# Shaping a nanobody against a bacterial PPM-type phosphatase

The target, a bacterial PPM-type phosphatase domain, poses a problem of mixed chemistry. The site is built largely from loops, where acidic side chains lie among hydrophobic ones and glycines leave backbone exposed. A binder has to cover the nonpolar surface without stranding charges or hydrogen-bonding groups.

Target sequence: MKDFKIVWSARSECGPNRKKNEDTIFPAISGSSKPPFKAAVCDGLGGHVNGDVASKIAADTLLEEITDLNQIITEANKNILEYQDKNPSSLGMGTTMTAISIDSDALMKIGHVGDSRCYVLSDRNLIKVTEDQNVPGYQNVLKQALGSNEKLNIQEVDFQLQIGDVVFLCSDGLYNEVGEEYIKKKMQDGISADTFVSEVLLLNPKDNVSAIVINVV

Starting nanobody: QVQLVESGGGSVQAGGSLRLSCAASGTTDSIFLVGWFRQAPGKEREGVAALSTFSGSTYYADSVKGRFTVSLDNAKNTVYLQMNSLKPEDTALYYCAAQTYFVRSDNIVEAYNYWGQGTQVTVSA

Predicted structure:
Amino acid sequence: MKDFKIVWSARSECGPNRKKNEDTIFPAISGSSKPPFKAAVCDGLGGHVNGDVASKIAADTLLEEITDLNQIITEANKNILEYQDKNPSSLGMGTTMTAISIDSDALMKIGHVGDSRCYVLSDRNLIKVTEDQNVPGYQNVLKQALGSNEKLNIQEVDFQLQIGDVVFLCSDGLYNEVGEEYIKKKMQDGISADTFVSEVLLLNPKDNVSAIVINVV
Amino acid sequence: QVQLVESGGGSVQAGGSLRLSCAASGTTDSIFLVGWFRQAPGKEREGVAALSTFSGSTYYADSVKGRFTVSLDNAKNTVYLQMNSLKPEDTALYYCAAQTYFVRSDNIVEAYNYWGQGTQVTVSA
């Protein structure tokens, strides 16, 4: 694949039913660039502790010059654990992390822990490329997240993108309010993250709402 | 599955000491956080202390800082709560709890997915 660029929109909102936005996204603002490109959605856990600090620490690892997503997620986990050691009131904080990279050949790599999601719209078909790491039957319970222990079962996926594909990252506050048919239609229509999050906010969502829409052009 | 069994409760005069034990059995290697909670009559259950099983880091509620100490014996899969300088307001049913998963909740009690049955602590003036 030759001479393409990445055009993305990004938005994260607290929503009307939470006191604090514990989601963190990277990039936090919309833009465009040539490859390489990195993005992540991190959904902070534990409103009784500092889940927002956990998601911020995780997202900030994408600022580092590390390119391997497994290494990025492992470093994020280490930094969260070190923060807990220095700040005992934060014991029990954690975060999901769904991170992607897109190289100059439009090969997307995905590193994933938790239940945030990455979708790809390709050839008019919506593909959920991540697997949710919830306990079966318990949507609000995660098998793992960053911040629990030193070892993680990181889902790693490669996906070959083509021009016209749309990559969509979101937290559960979005996809619990709308179904995959709705997401598919909105991605087919070329919705921005700003507009999509605005539409979800009208549904009085119970959780923080975060989205990144990434176009290969 | 995890089972938690508390012991060591009892009656003591103000200023005295007690040591509670929480013995864990089952799939205990999945526990990443252990908490001590208490519930006085007519009050909501509240967090008292917590311990990370991977780092040994500890947390204490302000009401018990400097008086209570939590510790872990990995060989016995047992967490202890040493309670010193006890006051009548420490009278409560004390629970041991564990986290093996992350639960999305603003309520700290709901974050713990395994609970013991509790042990009574009574502190007389």
């Amino acid at each position: 694949m030759k001479d393409f660029k990445i055009v993305w929109s990004a938005r994260s909102e607290c929503g009307p039913n939470r006191k604090k936005n514990e989601d963190t996204i990277f990039p936090a603002i919309s833009g465009s660039s040539k490859p390489p490109f990195k993005a992540a959605v991190c959904d902070g856990l534990g409103g009784h502790v500092n889940g927002d600090v956990a998601s911020k620490i995780a997202a900030d690892t994408l600022l580092e010059e590390i390119t391997d997503l497994n290494q990025i997620i492992t470093e994020a986990n280490k930094n969260i654990l070190e923060y807990q050691d220095k700040n005992p009131s934060s014991l029990g904080m954690g975060t999901t992390m769904t991170a992607i990279s897109i190289d100059s050949d439009a090969l997307m790599k995905i590193g994933h822990v938790g239940d945030s999601r990455c979708y790809v719209l390709s050839d008019r078909n919506l593909i959920k490329v991540t697997e949710d790491q919830n306990v079966p039957g318990y949507q609000n319970v995660l098998k793992q997240a960053l911040g629990s222990n030193e070892k993680l079962n990181i889902q790693e996926v490669d996906f070959q993108l083509q021009i016209g594909d749309v990559v969509f990252l979101c937290s559960d506050g979005l996809y619990n309010e709308v179904g995959e048919e709705y997401i598919k239609k909105k991605m087919q229509d070329g919705i921005s993250a700003d507009t999509f999050v605005s539409e979800v906010l009208l549904l009085n969502p119970k959780d923080n709402v975060s989205a990144i829409v990434i176009n290969v052009v | 599955q995890v089972q938690l069994v508390e012991s060591g409760g009892g009656s003591v005069q103000a200023g005295g000491s007690l040591r509670l034990s929480c013995a864990a059995s089952g799939t205990t290697d999945s526990i990443f956080l252990v908490g001590w909670f208490r519930q006085a009559p007519g009050k909501e259950r509240e967090g008292v202390a917590a311990l990370s099983t991977f780092s040994g880091s500890t947390y204490y509620a302000d009401s018990v800082k400097g008086r209570f100490t939590v510790s872990l014996d990995n060989a016995k899969n047992t967490v202890y709560l040493q309670m010193n300088s006890l006051k009548p307001e420490d009278t409560a049913l004390y629970y041991c709890a564990a986290q093996t998963y992350f639960v999305r909740s603003d309520n700290i009690v709901e974050a713990y997915n395994y609970w013991g049955q509790g042990t009574q602590v009574t502190v007389s003036a």

All structures and outcomes here are computed, and none has been checked by experiment. Residues are numbered sequentially along each chain, not by an antibody scheme. Each mutant is made from and compared with the reference, the best design so far. Mutated residues belong to the nanobody, and the partners they touch belong to the target.

## Mutant 1

Valine goes in place of Leu33 in CDR1, which rests on the target's Leu91, and arginine in place of Phe54 in CDR2, which rests on Leu81.

Predicted affinity is higher, and this becomes the reference. Arg54 still lies against Leu81, hydrogen-bonds to its backbone and forms a salt bridge with Asp85. Val33 only grazes Gly92, while the nanobody's Ser52 takes over from Ser57 against Leu91. Arginine's greasy stem and charged tip plausibly suit this spot, though neither mutation is tested alone.

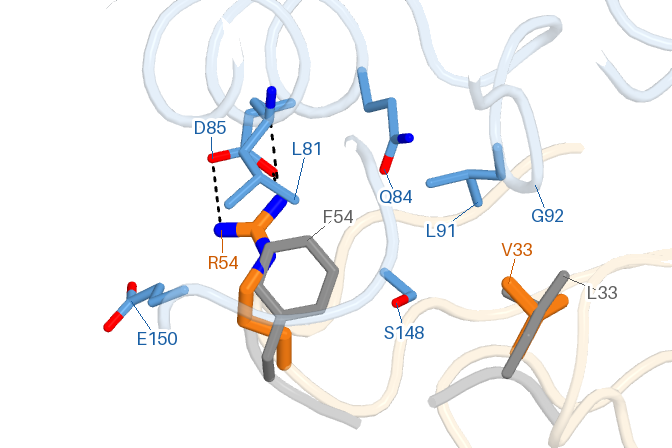
Arginine at 54 and valine at 33 near Leu81, Asp85 and Leu91, with old side chains gray, new ones orange and target residues blue. Dashes in these pictures mark polar contacts in a single prediction; the text follows the consensus of the predictions, so the two can differ.

## Mutant 2

This mutant has threonine in place of Phe32, proline in place of Arg54, threonine in place of Tyr59 and tryptophan in place of Tyr101. The old residues touch, respectively, Ser148; Leu81 and Asp85; Pro88 and Ser89; and Val135, Val141, Leu142 and Lys143.

Predicted affinity is far lower. The nanobody cannot be placed reliably, so there are no contacts to explain the drop.

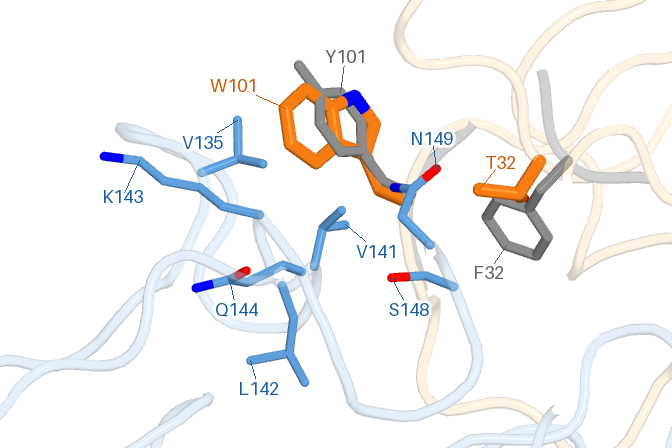
Tryptophan at 101 and threonine at 32, with the target's Val135, Val141, Lys143 and Ser148.

## Mutant 3

Asparagine stands in place of Ser55, which hydrogen-bonds to Asp85, and tyrosine in place of Phe102, which sits among Leu45, Met93, Gly94, Ala145, Gly147 and Ser148. Alanine goes in place of Ser105, loosely near Gly46 to His48, and glutamate in place of Asp106, which pairs with Arg18.

The result is a much lower predicted affinity. Asn55 keeps its hydrogen bond, Tyr102 adds bonds to target backbone, and Ala105 remains peripheral. Glu106 loses the Arg18 salt bridge, a possible cause, since a longer acid may misplace the charge.

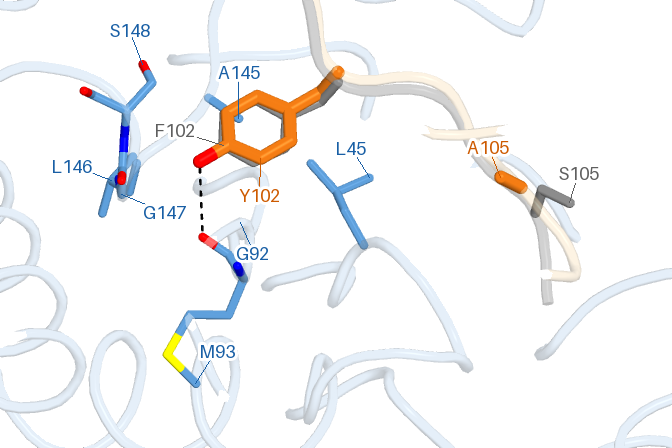
Tyrosine at 102 and alanine at 105, with the target's Leu45, Met93 and Ser148.

## Mutant 4

The mutations are valine in place of Tyr59 (on Pro88 and Ser89), threonine in place of Val103 (on Val141), serine in place of Arg104 and histidine in place of Ala111 (on His48). Arg104, in CDR3, forms salt bridges with Asp43, Asp115 and Asp172.

Predicted affinity falls far lower. Val59 shifts to Leu91, Thr103 bonds to Asn140's backbone and His111 meets Gly46. Ser104 makes backbone hydrogen bonds but leaves the aspartate cluster without a countercharge, probably the main loss.

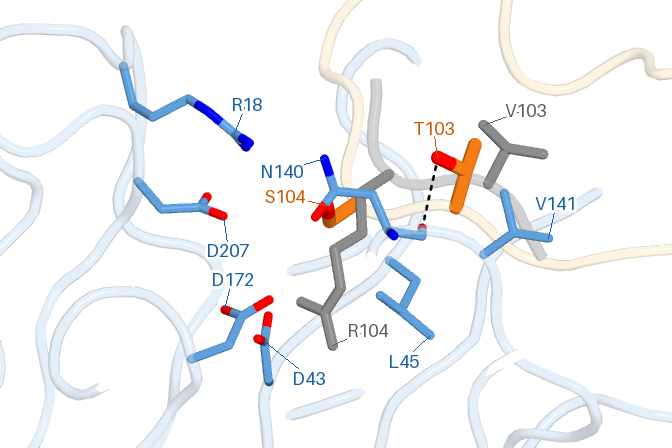
Serine at 104 and threonine at 103, with the target's Asp43, Asn140 and Asp172.

## Mutant 5

Alanine goes in place of Thr58, a CDR2 residue that only brushes Pro88 and Leu91.

Predicted affinity is higher, and the alanine is carried forward. It is just as peripheral as the threonine, so contacts do not explain the gain.

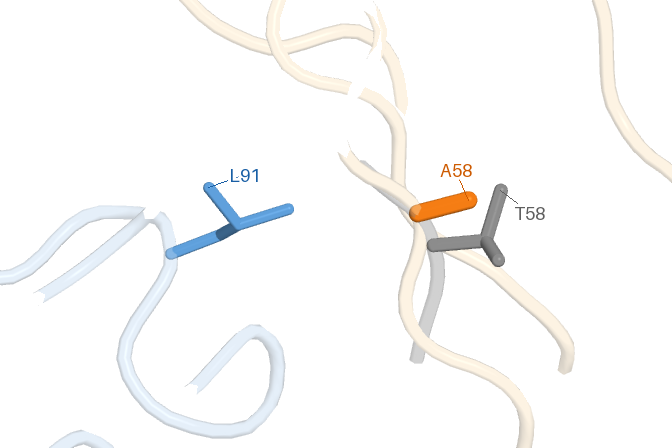
Alanine at 58 near the target's Leu91.

## Mutant 6

Here alanine is in place of Ser57, which hydrogen-bonds to Asp85, and methionine in place of Gln99, which grazes Gly92. Threonine goes in place of Ser105, near Gly46 to His48, and proline in place of Ile108, which lies on His48.

With higher predicted affinity, this mutant becomes the reference. Ala57 trades its hydrogen bond for packing against Asp85, and Met99 settles onto Gly92. Thr105 and Pro108 keep their predecessors' contacts. Closer nonpolar packing may help, but no single mutation can be credited.

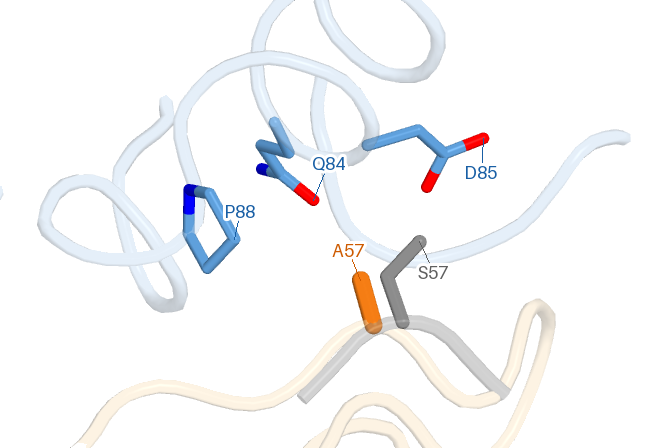
Alanine at 57 beside the target's Gln84, Asp85 and Pro88.

## Mutant 7

Histidine goes in place of Phe102, which fills the pocket around Leu45 and Ala145 and makes a backbone hydrogen bond with Leu142.

Predicted affinity is essentially unchanged, so the reference stays. His102 retains the Leu142 bond and much of the packing, and hydrogen-bonds to the backbone of Gly92 and Met93. Polar contacts seem to make up for the smaller ring.

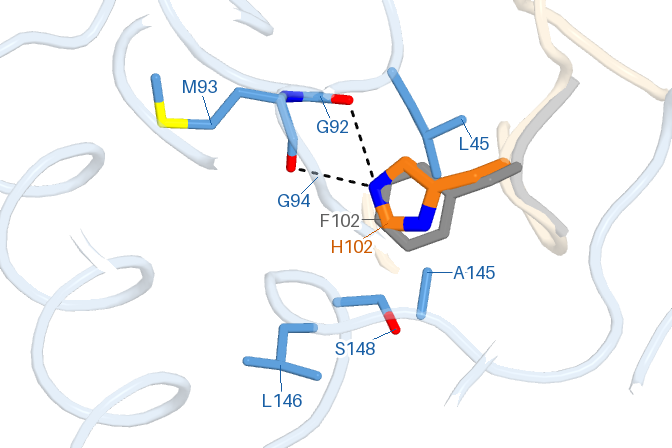
Histidine at 102 among the target's Leu45, Gly92, Met93 and Ala145.

## Mutant 8

This mutant carries arginine in place of Tyr59 (on Pro88 and Ser89), valine in place of Phe102 (in the Leu45 pocket), lysine in place of Arg104 (at the aspartate cluster) and serine in place of Pro108 (on His48).

Predicted affinity comes out lower. Arg59 bonds to Leu91's backbone and Ser108 stays on His48. Val102 fills less of the pocket, and Lys104 reaches Asp115 and Asp172 but misses Asp43. Either loss could matter, and lysine's compact tip may span the cluster less well than arginine's broad one.

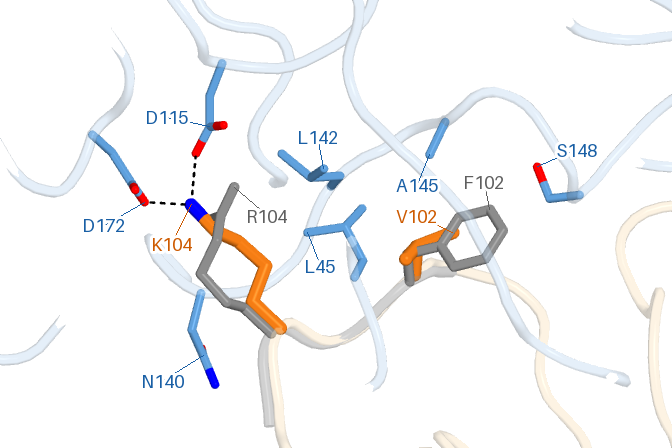
Lysine at 104 and valine at 102, with the target's Leu45, Asp115 and Asp172.

## Mutant 9

Arginine in place of Tyr59, which lies over Pro88 and Ser89, is now the only mutation.

Predicted affinity holds steady, and the tyrosine is retained. Arg59 covers the same residues and bonds to the backbone of Pro88 and Leu91. This suggests that mutant 8 suffered from its other mutations.

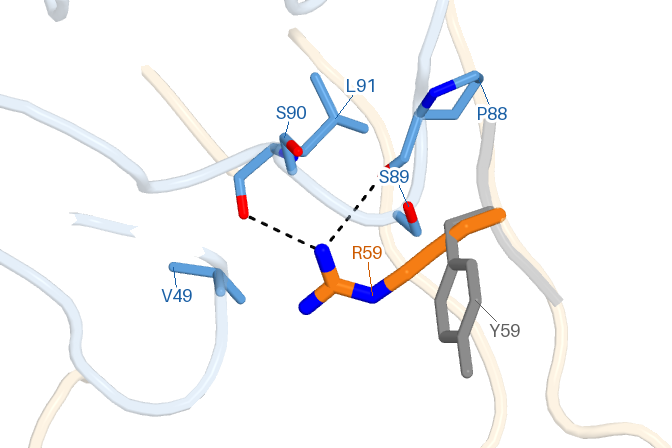
Arginine at 59 beside the target's Pro88, Ser89 and Leu91.

## Mutant 10

Glutamate goes in place of Phe32 (on Ser148), histidine in place of Thr105 (near Gly46), serine in place of Asp106 (paired with Arg18) and tyrosine in place of Pro108 (on His48).

Predicted affinity is far lower. Glu32 hydrogen-bonds to Ser148 and Asn149, His105 bonds to Gly46, and Tyr108 stays on His48. However, Glu32 sits near the like-charged Glu150, and Ser106 has no lasting partner. Repulsion and the lost salt bridge may outweigh the new bonds.

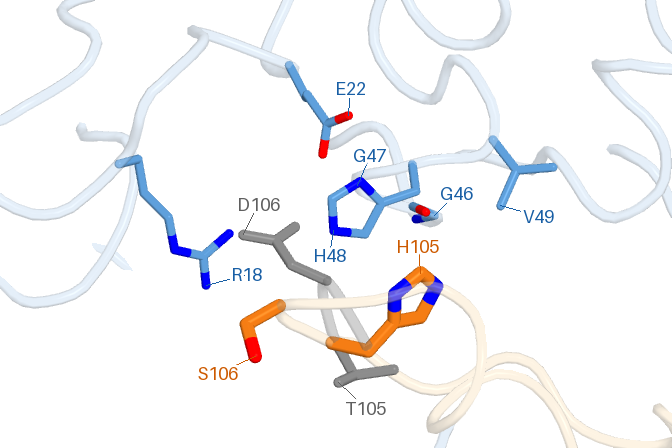
Histidine at 105 and serine at 106, with the target's Arg18, Glu22 and Gly46.

## Mutant 11

Isoleucine stands in place of Tyr59, on Pro88 and Ser89, and alanine in place of Arg104, the partner of the aspartate cluster.

A far lower predicted affinity follows. Ile59 preserves the tyrosine's contacts, whereas Ala104 keeps only the backbone bond to Asn140. As in mutant 4, the missing salt bridges are the likeliest cause.

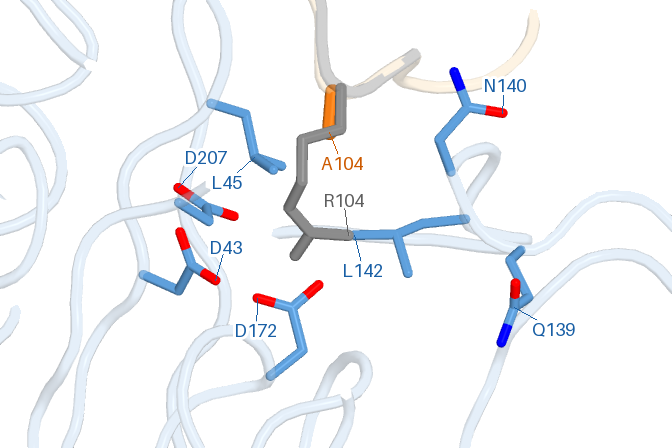
Alanine at 104, with the target's Asp43, Asn140 and Asp172.

## Mutant 12

The mutations are valine in place of Ala50 (grazing Leu91), glutamate in place of Ser55 (bonded to Asp85), leucine in place of Phe102 (in the Leu45 pocket) and glutamate in place of Ala111 (grazing His48).

Predicted affinity is much lower. Val50 meets Leu91, Leu102 keeps part of the pocket, and Glu111 bonds to Gly47's backbone. Glu55 brings negative charge close to Asp85 and Glu150, and the nanobody's Asp106 loses Arg18. Both changes probably count against it.

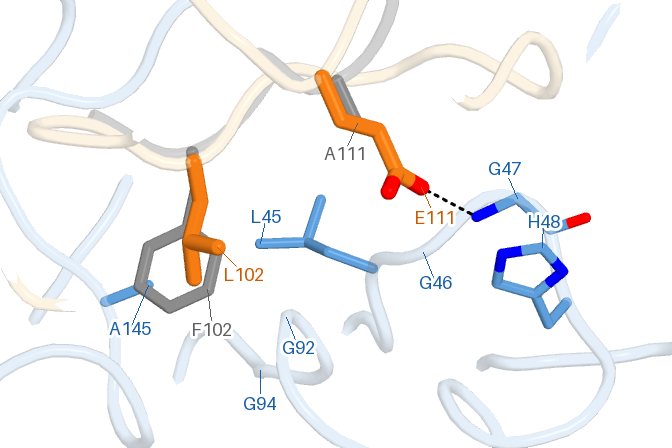
Leucine at 102 and glutamate at 111, with the target's Leu45, Gly47 and His48.

## Mutant 13

Methionine goes in place of Phe32, on Ser148, and tyrosine in place of Phe102, in the Leu45 pocket.

This pair gives lower predicted affinity. Met32 still touches Ser148, while Tyr102 keeps most of its packing and bonds to the backbone of Met93, Gly147 and Ser148. The contacts offer no clear explanation.

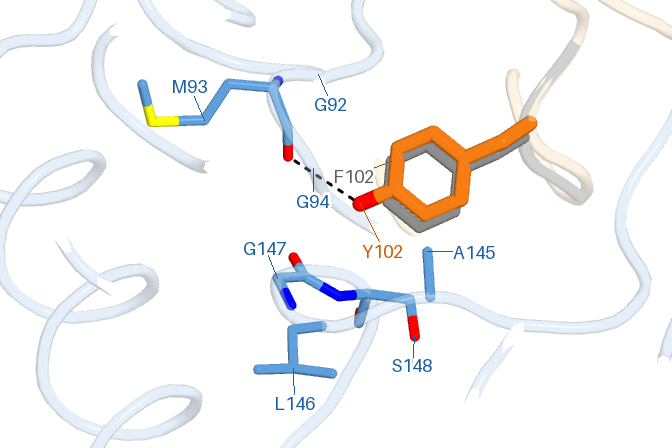
Tyrosine at 102 among the target's Met93, Gly147 and Ser148.

## Mutant 14

Tyrosine in place of the pocket-filling Phe102 now comes with phenylalanine in place of Tyr59, on Pro88 and Ser89.

Predicted affinity is about the same, and neither mutation is kept. Phe59 packs as before, and Tyr102 repeats its contacts from mutant 13. Tyrosine appears tolerated, which points to Met32 as the earlier liability, perhaps because a flat ring covers Ser148 better.

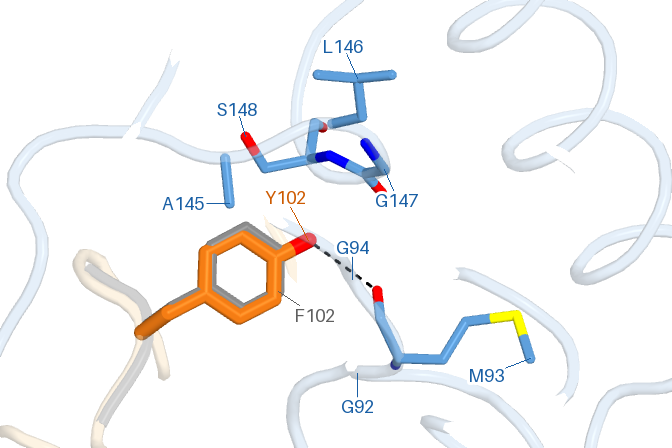
Tyrosine at 102, with the target's Gly94, Ala145 and Ser148.

## Mutant 15

Asparagine alone goes in place of Phe102, in the pocket lined by Leu45 and Ala145.

Predicted affinity is again level with the reference, which stays. Asn102 touches less of the pocket but keeps the Leu142 backbone bond and hydrogen-bonds to Ser148. A ring seems dispensable when a polar contact compensates.

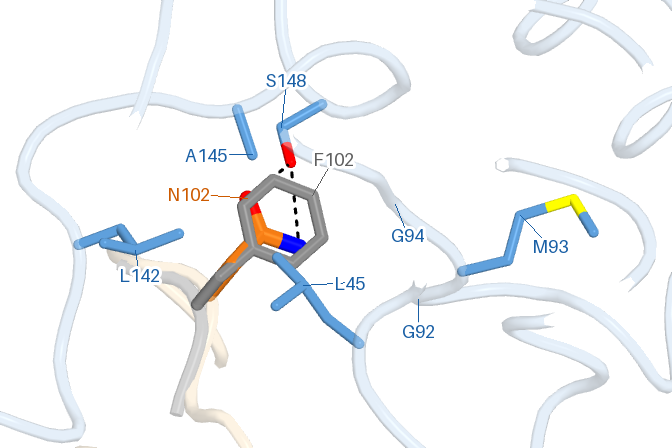
Asparagine at 102, with the target's Leu45, Leu142 and Ser148.

## Mutant 16

This mutant has proline in place of Ser55 (bonded to Asp85), phenylalanine in place of Tyr101 (on Val135, Val141 and Lys143), proline in place of Phe102 (in the Leu45 pocket) and leucine in place of Val103 (grazing Asn140 and Val141).

Predicted affinity is lower. Phe101 keeps its contacts and Leu103 packs more closely. Pro55 loses the Asp85 bond, Pro102 leaves Leu45, and the nanobody's Arg54 no longer bonds to Leu81's backbone. The prolines may be responsible, though neither is isolated.

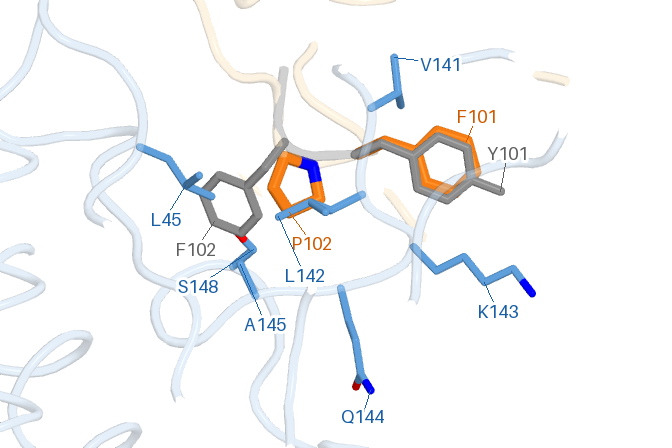
Proline at 102 and phenylalanine at 101, with the target's Leu45, Val141 and Leu142.

## What the target asks of a binder

The best design is mutant 6, with a confidently modelled interface and far higher predicted affinity than the start. It carries Val33, Arg54, Ala57, Ala58, Met99, Thr105 and Pro108.

Final nanobody: QVQLVESGGGSVQAGGSLRLSCAASGTTDSIFVVGWFRQAPGKEREGVAALSTRSGAAYYADSVKGRFTVSLDNAKNTVYLQMNSLKPEDTALYYCAAMTYFVRTDNPVEAYNYWGQGTQVTVSA

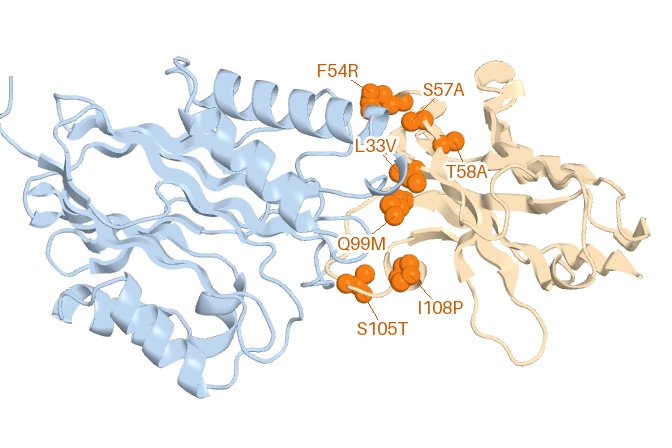
The final complex, with the target pale blue, the nanobody pale orange and side chains that differ from the start as orange spheres.

In CDR3, the predictions favor arginine at 104 for the target's Asp43, Asp115 and Asp172, aspartate at 106 for Arg18, and backbone pairing with Asn140 and Leu142. An aromatic ring at 101 covers Val135 and Val141. Position 102 accepts phenylalanine, histidine, asparagine and apparently tyrosine, so it seems to need either full packing or a compensating hydrogen bond.

Elsewhere, they favor phenylalanine at 32, arginine at 54 and serine at 55 facing the target's Asp85, and alanine at 57 and 58. Position 59 takes an aromatic ring or arginine over Pro88.

They disfavor shortening Arg104, breaking the Arg18 salt bridge and placing acids near the target's Asp85 or Glu150, although these warnings all come from mutants with several changes.